The target is a domain from a response regulator receiver modulated diguanylate cyclase of Nitrosopumilus, and the binder is a nanobody, numbered sequentially along its chain. No experiments stand behind what follows: structures and binding effects are all computed.

Target sequence: MKILVIDDTEDILDLISVHLTAAGHEVITANNGHKGIEMIKTGTFDVVLLDIAMPEFSGLNVIDALEKEGLINTTKVLIITASEMSSTKLTNLMQRGVKAWMRKPINFDILLDRLKNI

Starting nanobody: QVQLVESGGGLVQAGGSLRLSCAASRRTSSILAMAWFRQAPGKEREFVAKIRLVTGAITYGDSVKGRFTISRDKGKNTVYLQMDSLKPEDTAVYYCAARTYYGYGGYYYLEEYWGQGTQVTVSS

In silico complex, binder last:
Amino acid sequence: MKILVIDDTEDILDLISVHLTAAGHEVITANNGHKGIEMIKTGTFDVVLLDIAMPEFSGLNVIDALEKEGLINTTKVLIITASEMSSTKLTNLMQRGVKAWMRKPINFDILLDRLKNI
Amino acid sequence: QVQLVESGGGLVQAGGSLRLSCAASRRTSSILAMAWFRQAPGKEREFVAKIRLVTGAITYGDSVKGRFTISRDKGKNTVYLQMDSLKPEDTAVYYCAARTYYGYGGYYYLEEYWGQGTQVTVSS
Repeated sequence: MKILVIDDTEDILDLISVHLTAAGHEVITANNGHKGIEMIKTGTFDVVLLDIAMPEFSGLNVIDALEKEGLINTTKVLIITASEMSSTKLTNLMQRGVKAWMRKPINFDILLDRLKNI
Repeated sequence: QVQLVESGGGLVQAGGSLRLSCAASRRTSSILAMAWFRQAPGKEREFVAKIRLVTGAITYGDSVKGRFTISRDKGKNTVYLQMDSLKPEDTAVYYCAARTYYGYGGYYYLEEYWGQGTQVTVSS
């Protein structure tokens, strides 16, 4: 698959890149939400892995922007987030068109399984 | 579990050049990035340069941009710092650092390792 990873933490981008590339995926990274949106609008990706807790322009802002642009239902978004979000909030995001979610710290066996079933 | 060994420090005249190297004691695929920091007497540790080994992306501190060049030995966990147009203000102990990861139970964890440092002295 061609996968876009949006996370402000370079070490997380690199860790995900190493493991998903080893599993045979093409990985493109963005270190902020604005750059991530630009890439989604100008490119094609099979899946977008999206961190929520980013400074200045959060993953929630990215989801809001994709919704406003009419891209949320044509973009397969998998949220990777700290455990701070309520189940009600996560359910709402899924109803808005987010395809899946998982918690940090990342378990790559779980991530690879989610990617197979997305 | 990773040991970093810096070398190449010494005394050099202002305007001169020096090349530092940092070798990981064990060659593993677990290193994500390597970096140089420096600390002058009485000052805070300062970021100098970083290379992300996964992407090849390079970042410099503002005070050394245009004068210093970080590079890596392809196929090895060795990085170099070429220091040109040296100034007395560059006098410091230069430290190598590495960002690594390890896996346990399907989860992956980040670690940071530091070398012992190498002295660079720039005389006027």

The site on the target spans a helical stretch from Glu10 to His19 and a neighbouring patch from Pro105 to Asp109. Acidic Glu10, Asp11 and Asp14 lie alongside hydrophobic residues such as Leu15, Val18, Ile106 and Phe108. Each round mutates the working design, the best so far, and is compared with it.

Would I58L+Y104S+L110F hurt how the nanobody sticks to the target? No, likely no real effect. Binder positions 58 and 104 make no steady contact before or after. In CDR3, Phe110 keeps leucine's contact with target Asp11 and also reaches Ile12 and Leu15, but binder Gly106 loses its backbone hydrogen bond to target Phe108. The changes may offset each other, and the starting sequence remains the working design.

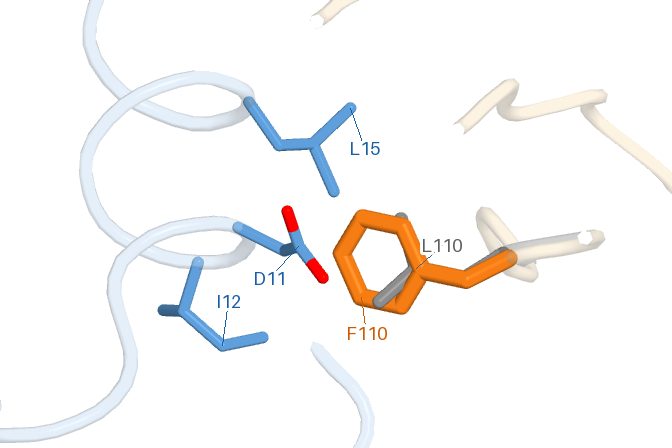
L110F beside target Asp11, Ile12 and Leu15, with the old side chain gray, the new one orange and target residues blue. Here and below, any dashes link polar atoms that lie close in one sampled model; only those that persist from model to model count as bonds in the text.

Is L32Y+R52H expected to keep, gain or lose binding? It is likely to lose a great deal, and no reliable bound arrangement emerges. The binder's CDR1 Leu32 rests against target Asp14, while its CDR2 Arg52 forms salt bridges with Glu10 and Asp14. Histidine is shorter and mostly uncharged, so probably a poor partner for those acids, and tyrosine may crowd the spot.

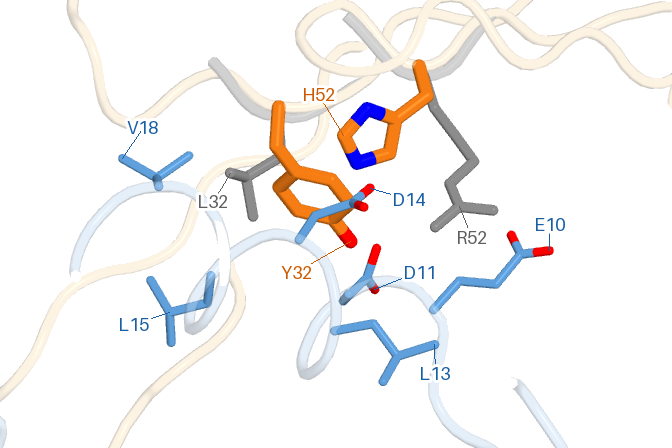
R52H and L32Y laid onto the earlier pose, near target Glu10, Asp11, Asp14 and Leu15.

How should we characterise L32K+Y108I+L110W? As strongly unfavourable in the prediction, with no dependable complex. Binder Tyr108 lies against target Leu15, His19 and Phe108 and hydrogen-bonds to His19. Isoleucine lacks its ring and hydroxyl, though the new charge at binder position 32 or the bulk at 110 could also be responsible.

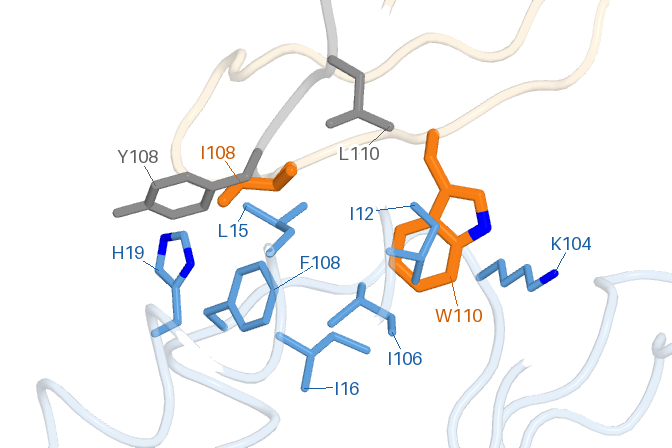
Y108I and L110W with target residues including Ile12, Leu15, His19 and Phe108.

Does R52K+R99Y+Y108F leave binding intact? No, it is predicted to impair it severely, leaving the fit unresolved. Binder Arg99, in CDR3, forms a salt bridge with target Asp11 that tyrosine cannot supply. Lysine at 52 keeps the charge but loses arginine's broad hydrogen-bonding tip, and phenylalanine at 108 drops the hydroxyl. Their separate costs are unknown.

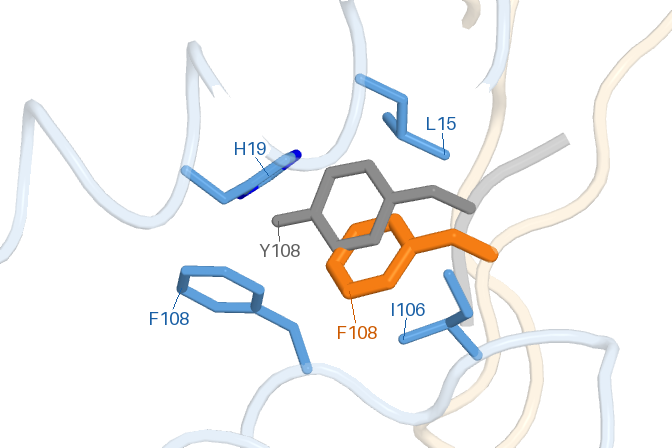
Y108F among target Leu15, His19, Ile106 and Phe108.

Is G105P+Y107N predicted to be the better binder? No, far worse, with no convincing placement on the target. Binder Gly105 only grazes target Asn107, but the binder's Tyr107 spreads across target Pro105, Ile106 and Asn107. Asparagine offers much less surface, and proline may restrict a CDR3 backbone that glycine left flexible.

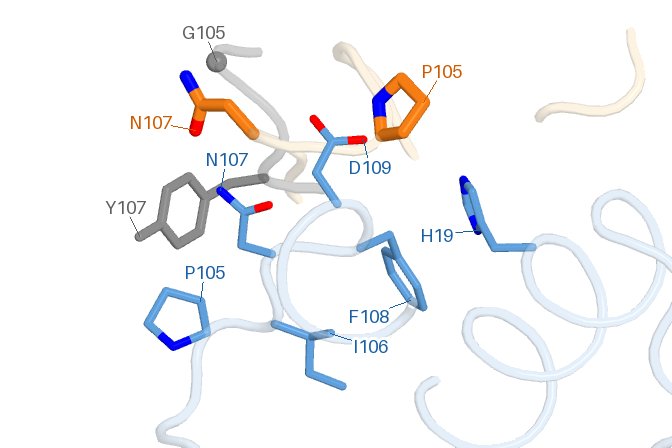
G105P and Y107N laid onto the earlier pose, near target Pro105, Ile106, Asn107 and Phe108.

Is R52Y+Y107N+L110R harmful or helpful to the complex? Very harmful, by prediction, and the binding geometry becomes uncertain. The binder gives up the charge facing target Glu10 and Asp14 and the ring covering the Pro105 loop. Arginine replacing Leu110 might in principle pair with target Asp11, but it brings no evident rescue.

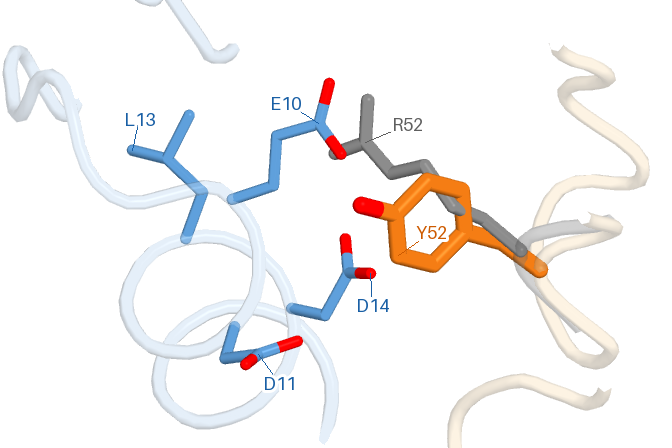
R52Y laid onto the earlier pose, beside target Glu10, Asp11, Leu13 and Asp14.

Would R52K+Y108S+L110R hurt the nanobody's hold on the target? Yes, it's predicted to hurt badly, and no trustworthy complex forms. Serine is too small to cover target Leu15, His19 and Phe108 as the binder's Tyr108 does. Positive charge is kept at 52 and added at 110, which suggests that charge alone is not enough here.

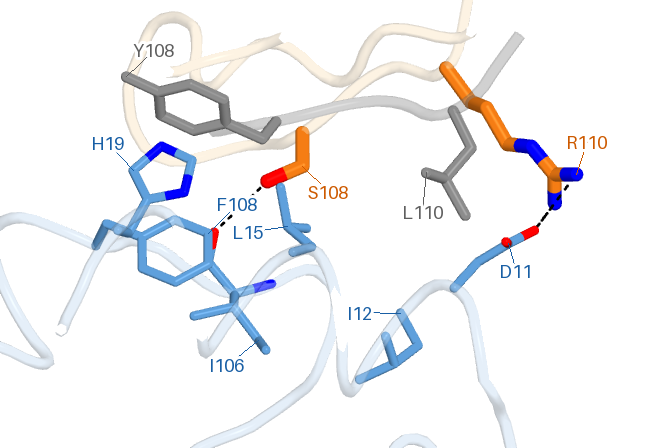
Y108S and L110R with target Asp11, Ile12, Leu15, His19, Ile106 and Phe108.

Should we expect G106Q+Y107D to keep, gain or lose binding? A heavy loss is likely, with no clear bound position. Binder Gly106 hydrogen-bonds backbone to backbone with target Phe108, a close approach that a side chain could disturb. Aspartate at binder position 107 also swaps a broad ring for a small charged group beside target Pro105 and Ile106.

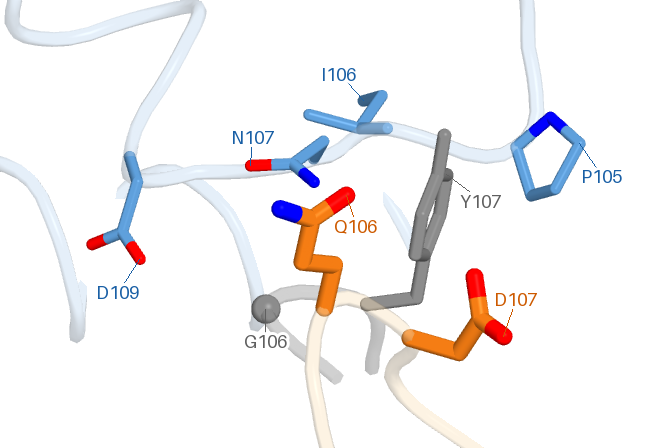
G106Q and Y107D near target Pro105, Ile106, Asn107 and Asp109.

What is the effect of R52Y+Y107N+L110K? Very unfavourable: predicted binding suffers, and the nanobody finds no assured position. This repeats the earlier R52Y+Y107N combination with lysine instead of arginine facing target Asp11. Neither positive residue makes up for the changes at binder Arg52 and Tyr107, and either could add harm of its own.

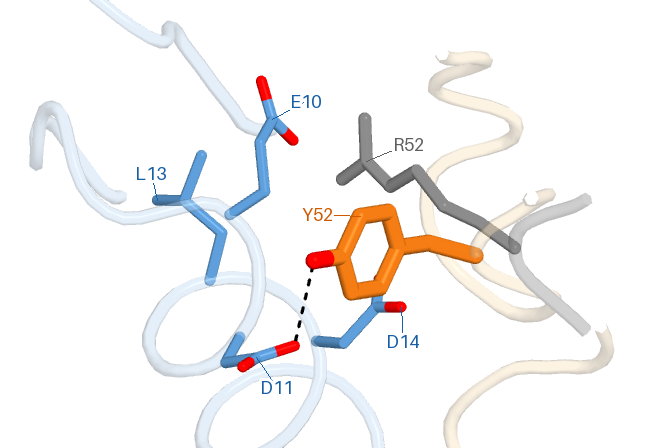
R52Y next to target Glu10, Asp11, Leu13 and Asp14.

Does binding survive K50R+R52H+Y101T intact? No, the prediction is far worse, with no credible arrangement. The binder's CDR2 Lys50 pairs with target Glu10, and its CDR3 Tyr101 leans on Leu15 and His19. Arginine preserves the charge at 50, but histidine probably weakens the pairing at 52, and threonine lacks tyrosine's reach.

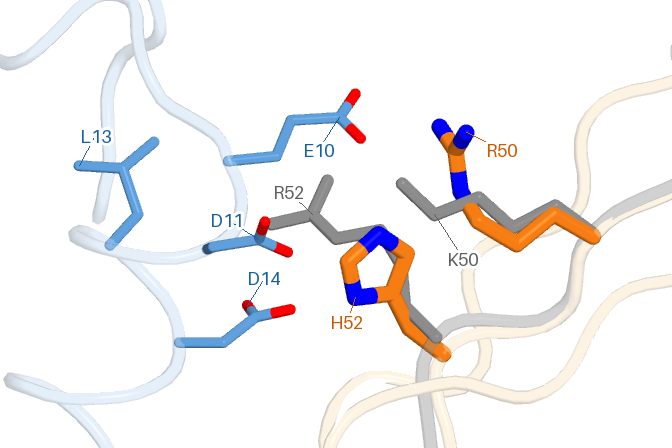
R52H and K50R laid onto the earlier pose, by target Glu10, Asp11, Leu13 and Asp14.

Does S29D+I58A make a better predicted binder? No, a comparable one. Neither binder position, 29 in CDR1 or 58 in CDR2, touches the target steadily with its old or new side chain, which may explain the tolerance. Binder Leu32 picks up contact with target Leu15, but the working design stays unchanged.

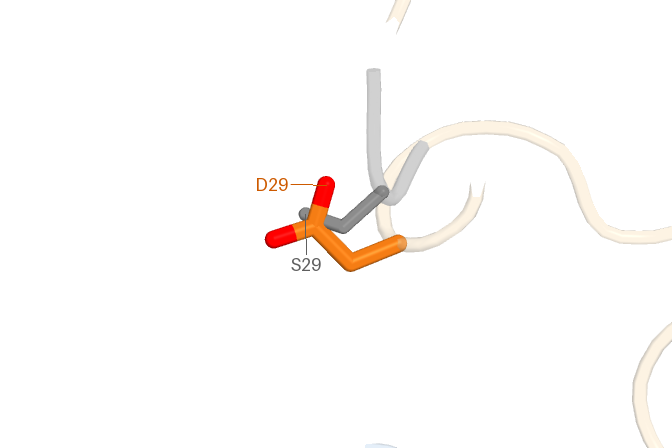
S29D, with no target residue close enough to draw.

Is S29D+G105N harmful or helpful? Helpful, according to the prediction, and it becomes the working design. Binder Asp29 has no steady contact, and Asn105 only brushes target Asn107, as glycine did. The differences lie elsewhere: binder Leu32 reaches target Leu15, Tyr108 gains a backbone hydrogen bond with target Ile106, and Tyr109 settles against target Pro105. Meanwhile binder Gly106 loses its bond to target Phe108, and Tyr107 leaves target Ile106. Asparagine may reshape CDR3, and S29D did little alongside I58A, but neither mutation is tested alone.

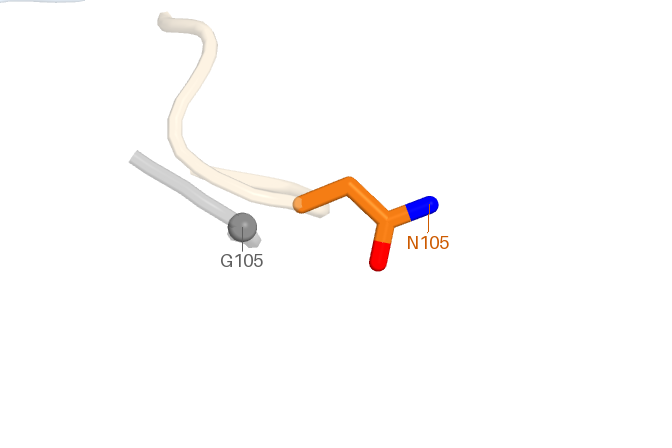
G105N, with no target residue near enough to be shown.

Would R52Y+G106L+Y108I hurt this new working design? Yes, it's predicted to hurt greatly, leaving no well-defined complex. Binder Gly106 now hydrogen-bonds through its backbone to target Asn107, where leucine may not fit. The binder also loses Arg52's charge and the Tyr108 ring that covers target Leu15, His19 and Phe108, so the blame cannot be divided.

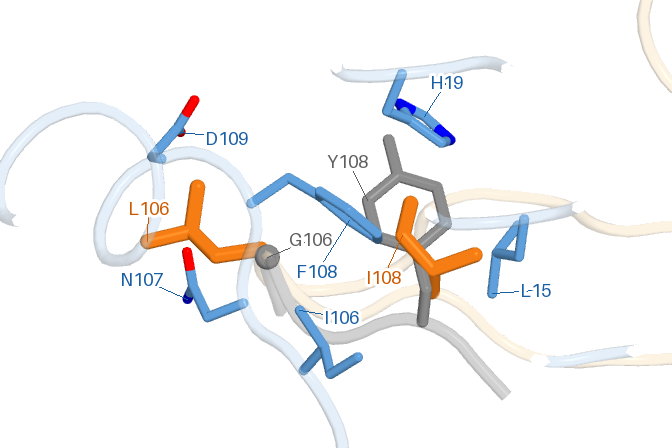
Y108I and G106L with target residues including Leu15, His19, Asn107 and Phe108.

Is R52S+T55S+Y109F expected to keep, gain or lose binding? It is likely to lose binding, though a complex is still modelled. Binder Ser52 hydrogen-bonds to target Asp14 but cannot replace arginine's salt bridges, and Lys50 switches from target Glu10 to Asp11. Binder position 55 still just skims target Asp14, while Phe109 lacks tyrosine's contact with target Pro105. CDR3's backbone bonds also rearrange. Leaving Glu10 without its positive partners is a plausible cause.

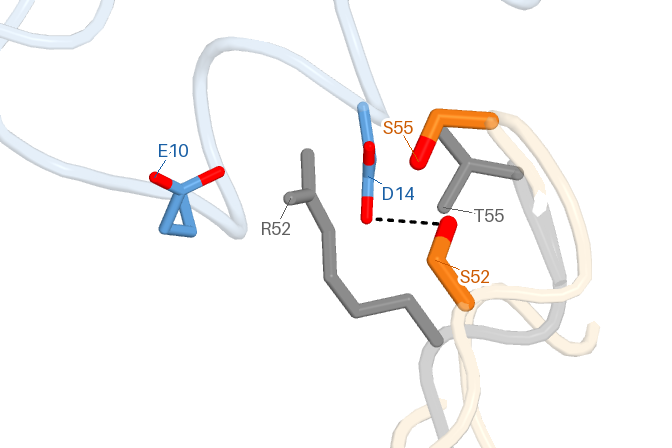
R52S and T55S beside target Glu10 and Asp14.

How should we characterise I58L+Y109E+E112T? As favourable: predicted binding improves, and these mutations are carried forward. None of the new side chains contacts the target steadily, and binder position 109 gives up target Pro105. However, binder Asn105 gains a backbone hydrogen bond to target Asn107, Gly106 regains its bond with target Phe108, and Tyr107 returns to target Ile106. Binder Tyr108 loses its packing against target His19 and its backbone bond with Ile106. CDR3 may sit better, but the contacts do not identify which mutation helps.

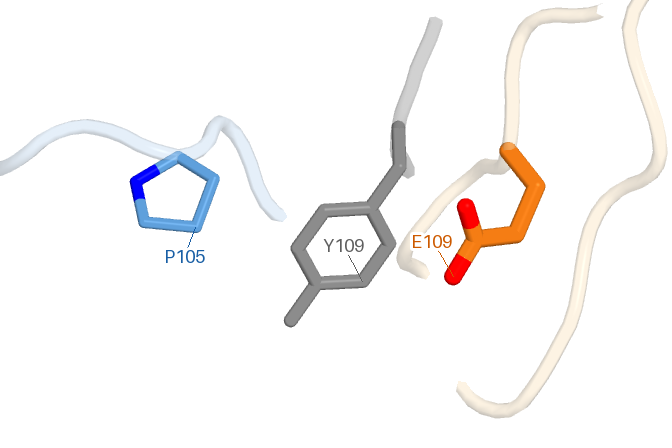
Y109E near target Pro105.

Does R99K+Y101L leave binding intact? No, a severe loss is predicted, and the complex can no longer be placed reliably. Both swaps look mild, yet lysine may not reproduce binder Arg99's pairing with target Asp11, and leucine may not span target Leu15 and His19 as the Tyr101 ring does.

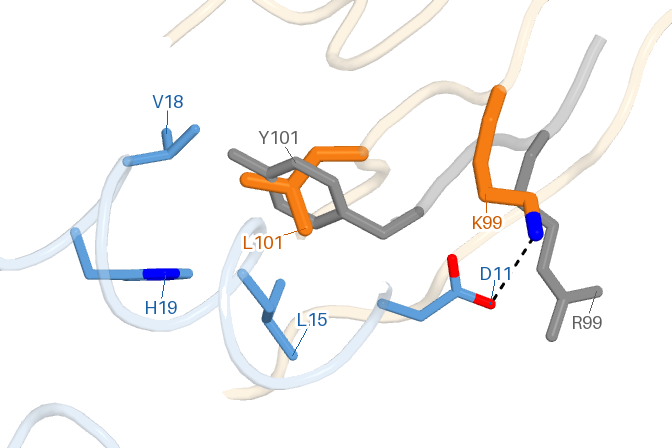
Y101L and R99K with target Asp11, Leu15, Val18 and His19.

The best design overall carries S29D+I58L+G105N+Y109E+E112T. It is predicted to bind far better than the starting nanobody, with moderate confidence in the modelled interface.

Final nanobody: QVQLVESGGGLVQAGGSLRLSCAASRRTDSILAMAWFRQAPGKEREFVAKIRLVTGALTYGDSVKGRFTISRDKGKNTVYLQMDSLKPEDTAVYYCAARTYYGYNGYYELETYWGQGTQVTVSS

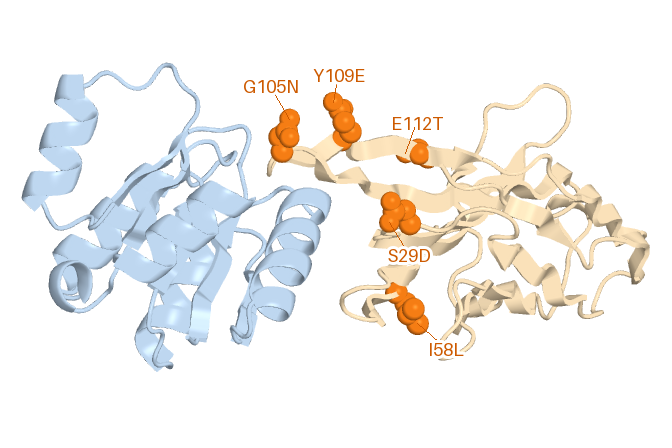
The whole final complex, with the target pale blue, the binder pale orange and side chains that differ from the start as orange spheres.

For this target, the predictions favour positive side chains facing the acidic helix: binder Lys50 at Glu10, Arg52 at Glu10 and Asp14, and Arg99 at Asp11. Beside them, the binder's hydrophobic Leu32 meets target Asp14 and Leu15, and its Val54 meets Asp14 and Val18. Aromatic rings in CDR3 cover the rest: Tyr101 on target Leu15 and His19, Tyr107 on target Pro105 through Asn107, and Tyr108 on target Leu15, Ile106 and Phe108. Binder Asn105 and Gly106 supply backbone hydrogen bonds to target Asn107 and Phe108.

The predictions argue against replacing those arginines, even with lysine, shrinking those tyrosines, or putting proline at binder position 105 or bulk at 106, although every such mutation came with others. The room for predicted improvement lies at the margins of the interface, in combinations that keep the central side chains and may let CDR3 settle against the target.